Biochemist: The target is a RiboL-PSP-HEPN domain-containing protein from Bacillaceae: MGLQEEAAIILSNGFEEIMDNYNQTALLLNSCDKAASYYHSKTSRITIDTTANIPTDLKLQTDIGTIFAKKQLIEQYEHKLGLKLAKDYLVATIATLDGLMEDLYELSIAHQEPEKTEEQIKRMIRWGDKGIPVDLIVRLPFLKEHKNPKGFKFEDFLNTYEHLRQIRHATVHTKGQLRKRHLSKIHSLEEKMEAKQRDSVQQFYREDKVVLSPLTTFVLRHWCLTFISFITIAIEEATDNQNL

The starting nanobody, numbered sequentially, is: QVQLVESGGGLVQAGDSLRLSCAASGRTSGIYSMAWFRQAPGKEREFVAAIDLLFKYTYYADSVRGRFTISKDNAKNTVNLRMNSLKSEDTAIYYCAASRISLFDDVYLPEEYDYWGQGTQVTVSS

Backbone model:
């Protein structure tokens, strides 16, 4: 059999990528804590020039090193770097999920329309109002039919996914400022959510500004793993019931 | 319905090893997380270990990490807890629990588990 087994590989790889990225982020956060503690413990004057380690032949004549004194280093390690890591994790995680959805969609086409070439399949990948993941439901209808024991459906996960894509868009394109279009979309999605789900996604912004932190990183990781698990279980149970 | 039956409890001395088993019966094909919890007299029930049956990830409370191992025995269809280097503070009733979803970071929350066994007593004498 090809579809269930290949889908399991795709989903397992996505799971591992999410976990690897989180683990690296967590190790960096731990290093930030240790660096902050280190600089708190120092009594001497310490400065770091961010250009000091650039090899001479790569250093621009106009390089102006940023000199960080002890107090500034502590501020970086205790606060600003954690924010940067949270942004990087969000961007990378959404990219992984986007790739996962595309891979599942391509797999479904390859099995249902084996005459299509890889080039033809890639041209079918569209994001937007009528693309992935909507077309994925059409090709894998058991995803729509599956409901986990907590009562969540695939649509509930898609509502959160689109909410997170709006947060990521604002983070990347409008420097964390949620414009009217972003706010209209995320508020519309929130109206479809139960209170706990809505509270969870509202942690990613305040009023019209994206808010990211180590906490939103933990929330995002958990939700992503739950989403991947939902899809995996839906496929496993469809196969057990011979609905594939 | 799923029924969970624990076995392997008993009286042992500090430093000994013991192996608990949790046998699941009924409609077990829909179980994706399993865990062990324990409760000592006069204390709150606490998380011990969990296993995700889809992704094979294992989880441990800090108090047992490195001493306890949770595993799935596919041949016997049991989830086992191997307990090494037992201490008097490990004395408790050990409960098996199962969930119909992958719990991940929520494995330590008793309210996330759909099915529970009746428990097996483990007593560690000093």
């Amino acid at each position: 059999m090809g579809l269930q087994e290949e889908a399991a590989i795709i989903l397992s790889n996505g799971f591992e990528e999410i976990m690897d990225n989180y683990n690296q982020t967590a190790l960096l956060l731990n290093s930030c804590d240790k660096a902050a503690s280190y600089y708190h413990s120092k009594t001497s004057r310490i400065t770091i020039d961010t250009t000091a380690n650039i090899p001479t032949d790569l250093k621009l004549q106009t390089d102006i090193g940023t000199i960080f004194a002890k107090k500034q280093l502590i501020e970086q390690y205790e606060h600003k770097l954690g924010l940067k890591l949270a942004k990087d994790y969000l961007v990378a995680t959404i990219a992984t999920l986007d790739g996962l959805m595309e891979d599942l969609y391509e797999l479904s086409i390859a099995h249902q329309e084996p005459e299509k070439t890889e080039e033809q399949i890639k041209r079918m990948i569209r994001w937007g109002d009528k693309g992935i993941p909507v077309d994925l439901i059409v090709r894998l209808p058991f995803l729509k039919e599956h409901k986990n024991p907590k009562g969540f459906k695939f649509e509930d996960f898609l509502n959160t996914y689109e909410h997170l894509r709006q947060i990521r868009h604002a983070t990347v394109h409008t420097k964390g400022q949620l414009r009217k279009r972003h706010l209209s979309k995320i508020h519309s999605l929130e109206e479809k959510m139960e209170a706990k789900q809505r509270d969870s996604v509202q942690q990613f912004y305040r009023e019209d500004k994206v808010v990211l932190s180590p906490l939103t990183t933990f929330v995002l990781r958990h939700w992503c793993l739950t989403f991947i698990s939902f899809i995996t279980i839906a496929i496993e149970e469809a196969t057990d019931n011979q609905n594939l | 319905q799923v029924q969970l039956v624990e076995s392997g409890g008993g009286l042992v001395q500090a430093g000994d090893s013991l192996r608990l088993s949790c046998a699941a019966s009924g409609r077990t094909s829909g179980i994706y997380s399993m865990a062990w919890f324990r409760q000592a007299p006069g204390k709150e029930r606490e998380f011990v270990a969990a296993i995700d049956l889809l992704f094979k990830y294992t989880y441990y409370a800090d108090s047992v990490r490195g001493r306890f191992t949770i595993s799935k025995d596919n041949a016997k269809n049991t989830v086992n807890l191997r307990m090494n280097s037992l201490k008097s503070e490990d004395t408790a009733i050990y409960y098996c629990a199962a969930s119909r979803i992958s719990l991940f970071d929520d494995v330590y929350l008793p309210e996330e588990y759909d099915y529970w066994g009746q428990g097996t007593q483990v007593t560690v004498s000093s």

Structural biologist: Every structure here is computed, and every change in binding is a model's judgment of the predicted interface rather than a measurement.

Biochemist: The first candidate pairs Y57I with E112D. In the nanobody's CDR2, Tyr57 rests on target Phe15 and Met19, while Glu112 in CDR3 forms a salt bridge with target Lys150. What happens?

Structural biologist: The model finds it much less likely to bind and cannot place it confidently. Losing the ring or shortening the acid's reach could each be responsible. The starting design remains the template.

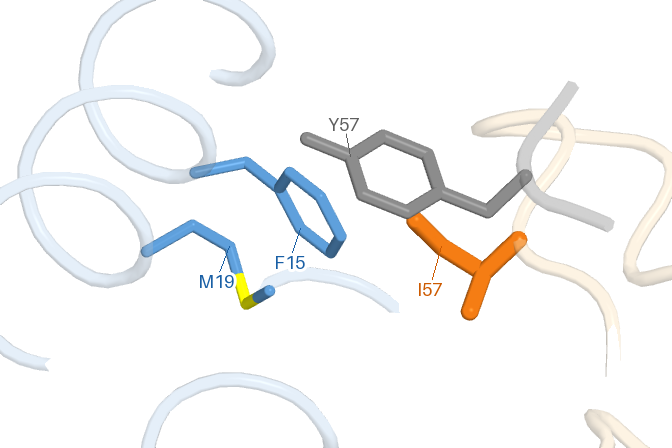
Y57I beside target Phe15 and Met19, with the old side chain gray, the new one orange and target residues blue. In every panel, a dashed line is a polar contact in that particular model; some don't hold up in repeat predictions, and the text doesn't count them.

Biochemist: What about L54D with F55I? In CDR2, Leu54 touches target Thr232 and Ile233, and Phe55 touches Phe15, Ser229 and Thr232.

Structural biologist: Predicted binding becomes far less likely, with no reliable pose. A charge against this largely nonpolar helical surface may be costly, as may the smaller side chain at 55.

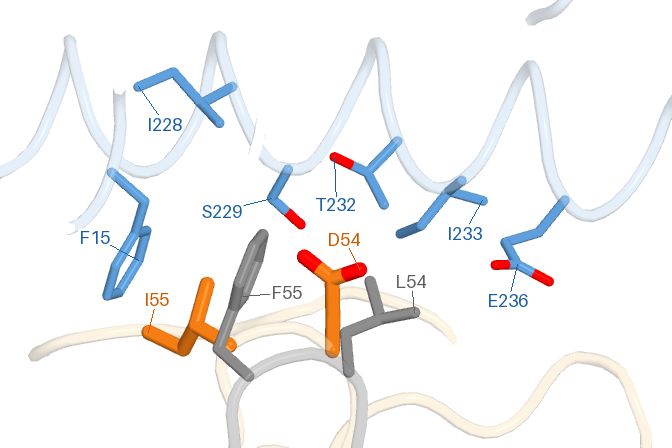
L54D and F55I, laid onto the earlier pose, near target Phe15, Ser229, Thr232 and Ile233.

Biochemist: Next come G30R and S102P. Gly30 in CDR1 has no lasting contact, and Ser102 in CDR3 hydrogen-bonds to target Ser229.

Structural biologist: This candidate is more likely to bind, by the model, and becomes the template. Arg30 forms a salt bridge with target Glu237, although binder Tyr32 loses its hydrogen bond there. Pro102 sits against target Ser229 and Ile233 and may stiffen the loop. Either edit could supply the gain.

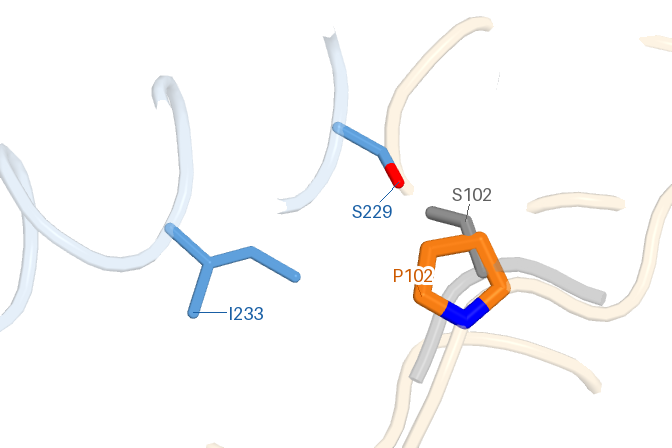
S102P beside target Ser229 and Ile233.

Biochemist: And I101Y? Ile101 in CDR3 lies against a target loop, at Asn148, Pro149 and Lys150.

Structural biologist: The modelled chance of binding falls. Tyrosine touches the same three residues, while binder Phe104 loses target Thr226 and binder Asp105 loses His222. The ring may displace its neighbors without reaching anything new.

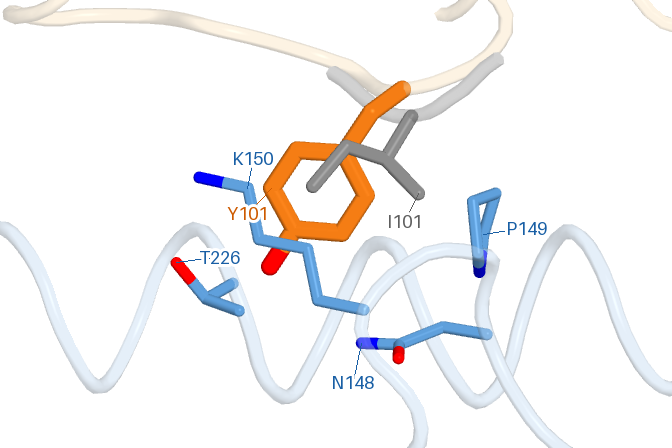
I101Y with target Asn148, Pro149, Lys150 and Thr226.

Biochemist: How does P102L fare, replacing the proline that meets target Ser229 and Ile233?

Structural biologist: It is much less likely to bind, and the model settles on no convincing arrangement. Serine and proline are both compact, so leucine may be too large here.

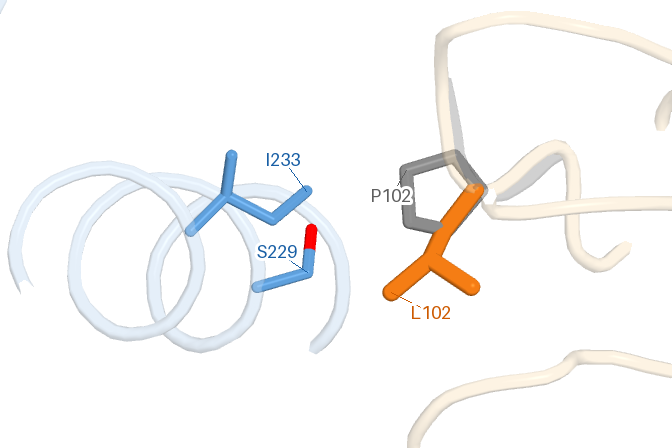
P102L next to target Ser229 and Ile233.

Biochemist: Take R30E with F104L. Arg30 pairs with target Glu237, and Phe104 in CDR3 contacts target Phe15, Leu225, Thr226 and Ser229.

Structural biologist: The model makes binding far less likely. Glu30 holds no stable contact, plausibly because Glu237 repels it. Leu104 keeps all its predecessor's partners except Ser229. The charge reversal is a natural suspect, but the edits aren't separated.

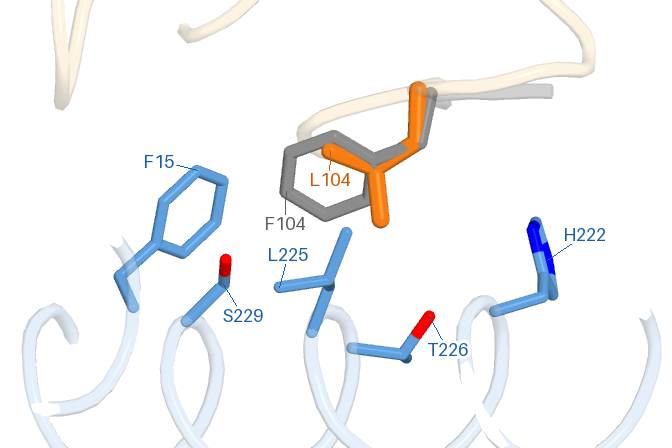
F104L among target Phe15, His222, Leu225, Thr226 and Ser229.

Biochemist: What does R30N do alone, at that same salt bridge to target Glu237?

Structural biologist: It leaves the nanobody less likely to bind in the prediction. Asn30 only grazes Glu237, which suggests that arginine's length and positive charge are useful.

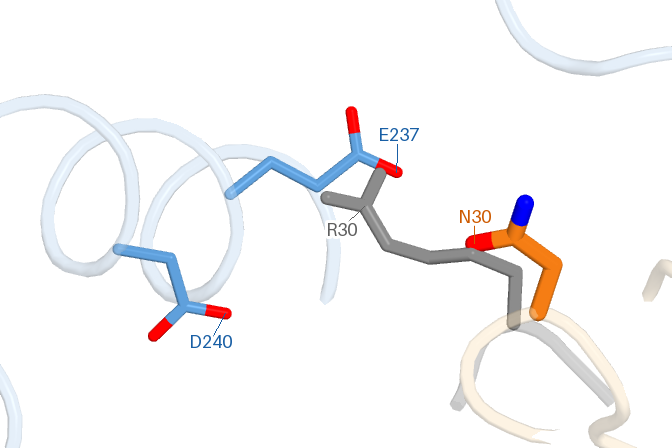
R30N near target Glu237 and Asp240.

Biochemist: Now F55W. In the template, Phe55 lies against target Ser12, Phe15 and Ser229.

Structural biologist: By the model, binding is more likely, and this is the new template. Trp55 keeps Ser12 and Phe15, adds Ile228 and Thr232, and hydrogen-bonds to Ser229. Its larger ring, with an NH to donate, seems to span the target helices better, despite some lost CDR3 contacts.

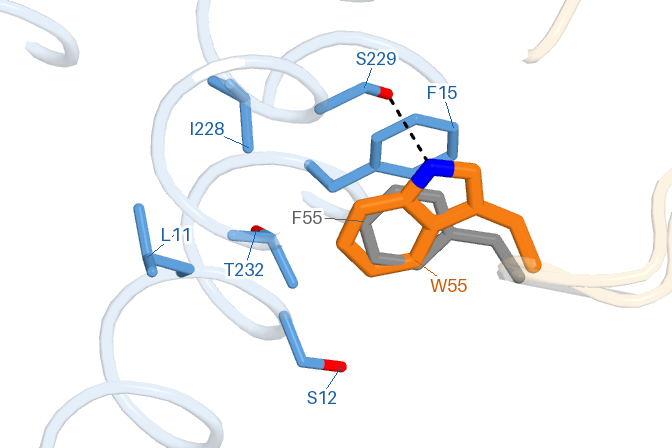
F55W with target Ser12, Phe15, Ile228, Ser229 and Thr232.

Biochemist: Suppose W55F comes with S99A. Trp55 makes those contacts, while Ser99 in CDR3 has no regular partner on the target.

Structural biologist: That candidate comes out much less likely to bind. Phe55 retains only target Phe15 and Ser229, without the hydrogen bond, and binder Asp105 loses its contacts with target Phe218 and His222. Ala99 makes no steady contact either, so the contacts don't reveal its share.

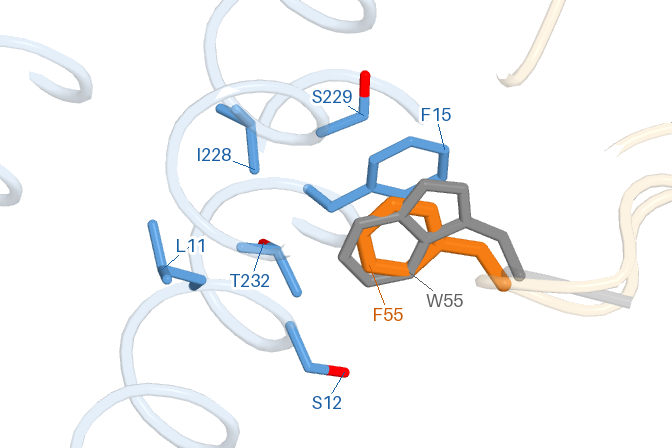
W55F, from the candidate with S99A, near target Phe15, Ile228, Ser229 and Thr232.

Biochemist: And R30G with W55F, changing both the partner of target Glu237 and the ring beside target Ser229?

Structural biologist: The predicted likelihood of binding drops sharply. Gly30 no longer engages the target, and Phe55 misses Ile228, Thr232 and the hydrogen bond. That fits the single edits, which favor arginine and tryptophan at these positions.

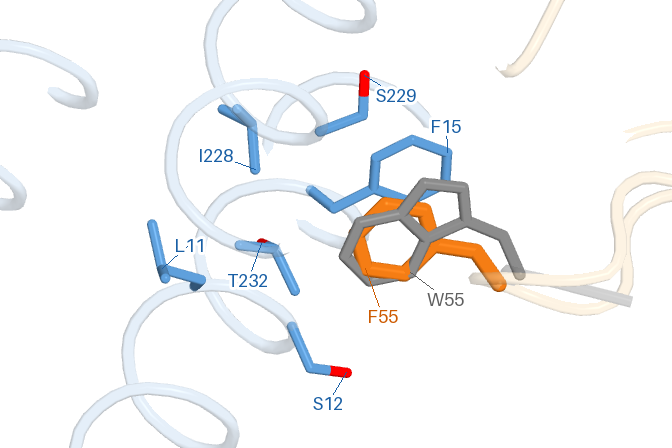
W55F, from the candidate with R30G, beside target Ser12, Phe15, Ile228 and Ser229.

Biochemist: Consider R30F with L54Y. Arg30 holds target Glu237, and Leu54 now touches target Ser229, Thr232 and Ile233.

Structural biologist: The model rates it far less likely to bind and offers no dependable pose. Phenylalanine cannot make the salt bridge, and tyrosine may crowd the target helix.

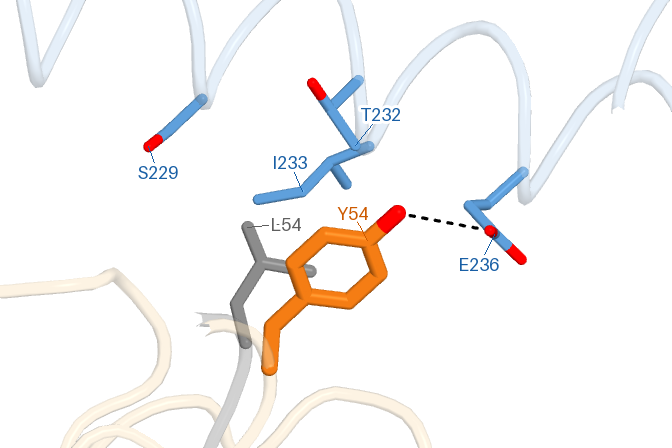
L54Y near target Ser229, Thr232, Ile233 and Glu236.

Biochemist: What about I101W with D105H, both in CDR3? Ile101 touches target Pro149 and Lys150. Asp105 contacts target Phe218, forms a salt bridge with Arg221 and hydrogen-bonds to His222.

Structural biologist: Together they make binding more likely in the model, so the template takes both. Trp101 reaches target Asn148, Lys150, Phe152, Phe230 and Ile233, joining loop to helix as tyrosine did not. His105 gives up the salt bridge but lies against His222 and keeps that hydrogen bond. Binder Tyr32 regains its bond to target Glu237, while binder Tyr57 loses Met19. The wider nonpolar contact may explain the gain, though neither edit appears alone.

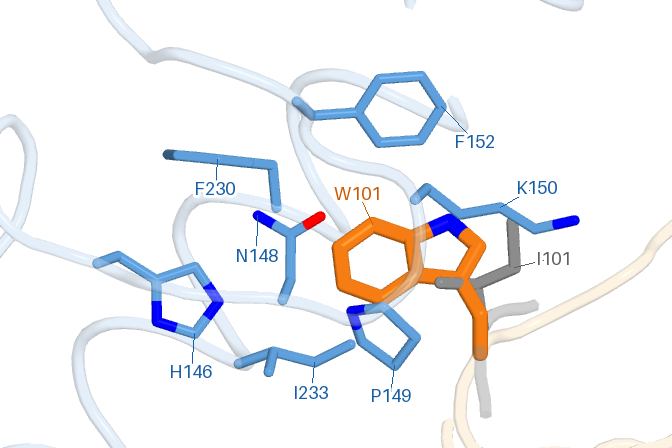
I101W among target Asn148, Lys150, Phe152, Phe230 and Ile233.

Biochemist: Then R30M with R100F? Arg30 now hydrogen-bonds to target Asn241 besides pairing with Glu237, and Arg100 in CDR3 rests on target Pro149.

Structural biologist: This pair is predicted to be less likely to bind. Met30 just brushes Glu237, while Phe100 keeps the Pro149 contact. The lost polar bonds at 30 are a plausible cause, suggesting that length without charge is not enough.

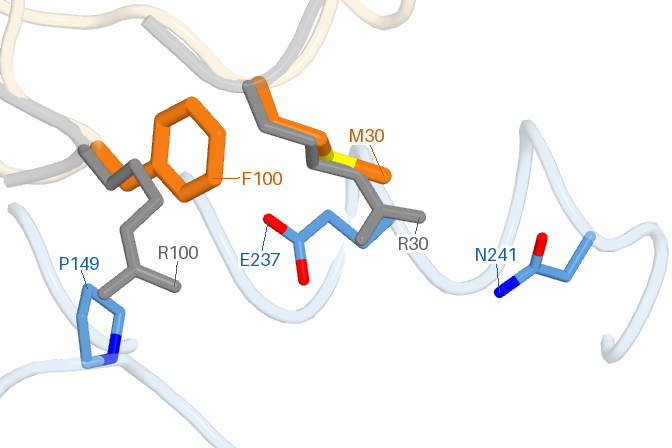
R30M and R100F with target Pro149, Glu237 and Asn241.

Biochemist: How about L103I with F104Y? In CDR3, Leu103 skims target Lys150, and Phe104 sits against target Phe15, His222 and Leu225.

Structural biologist: Binding is less likely, according to the model. Ile103 has no persistent contact. Tyr104 keeps Leu225 and gains a hydrogen bond to target Ser229, but loses Phe15 and His222. That bond may not repay the lost packing, though the edit at 103 could also matter.

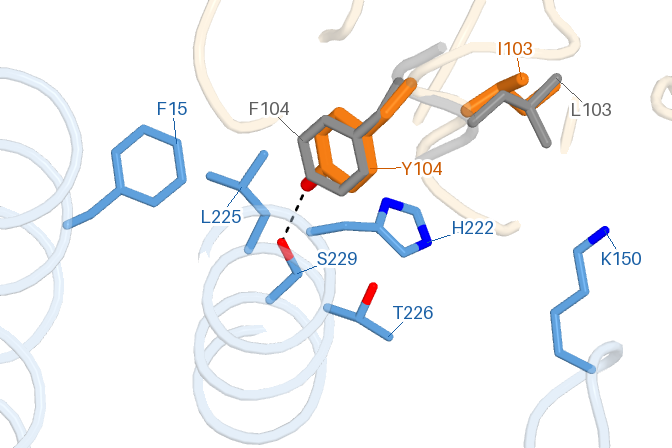
L103I and F104Y near target Phe15, Lys150, His222, Leu225 and Ser229.

Biochemist: And L54Y with P102V? Leu54 contacts target Ser229 and Ile233, and Pro102 also meets Ile233.

Structural biologist: The model judges this candidate much less likely to bind, with no trustworthy placement. Both edits add bulk beside the same stretch of helix, so crowding is plausible, as is a looser loop without proline.

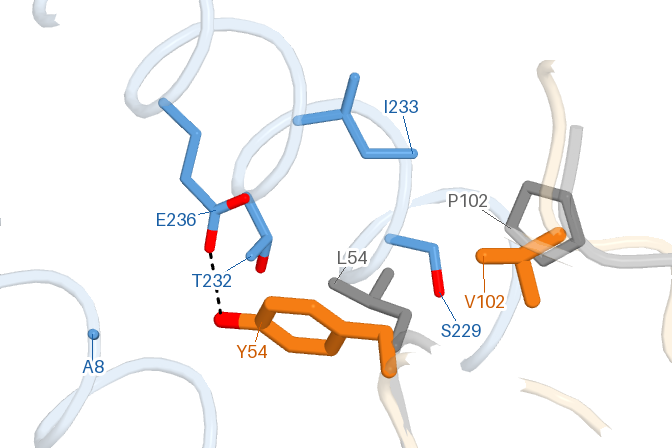
L54Y and P102V near target Ser229, Thr232, Ile233 and Glu236.

Biochemist: Which design is best overall?

Structural biologist: The template carrying G30R, F55W, I101W, S102P and D105H. By the model it is far more likely to bind than the start, although its predicted interface is only moderately confident.

Its sequence is: QVQLVESGGGLVQAGDSLRLSCAASGRTSRIYSMAWFRQAPGKEREFVAAIDLLWKYTYYADSVRGRFTISKDNAKNTVNLRMNSLKSEDTAIYYCAASRWPLFHDVYLPEEYDYWGQGTQVTVSS

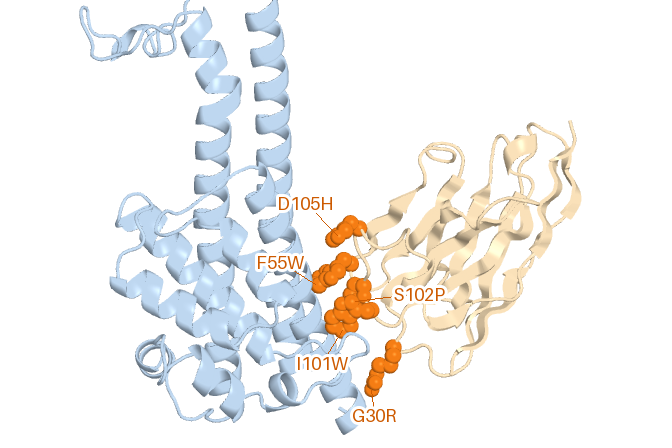
The final complex, with the target pale blue, the nanobody pale orange and side chains that differ from the start as orange spheres.

Biochemist: So what does this target want from a binder?

Structural biologist: The predictions favor large aromatic side chains on its helical face. Binder Trp55 covers target Phe15, Ile228 and Thr232 and bonds to Ser229, and binder Phe104 meets target Phe15, His222 and Leu225. Binder Trp101 spans target Phe152, Phe230 and Ile233, with support only in combination with binder His105. Beside target Ile233, they favor leucine at binder position 54 and a compact proline at 102.

Around that core, they favor a long, positive side chain at binder position 30, facing target Glu237. The best design also keeps binder Tyr57 on target Phe15 and binder Glu112 paired with target Lys150.

On the binder, the clearest things to avoid are asparagine at 30, phenylalanine in place of Trp55, tyrosine at 101 and leucine at 102. An acid at 30, aspartate or tyrosine at 54, and leucine or tyrosine at 104 also look unfavorable, but that evidence comes only from paired edits.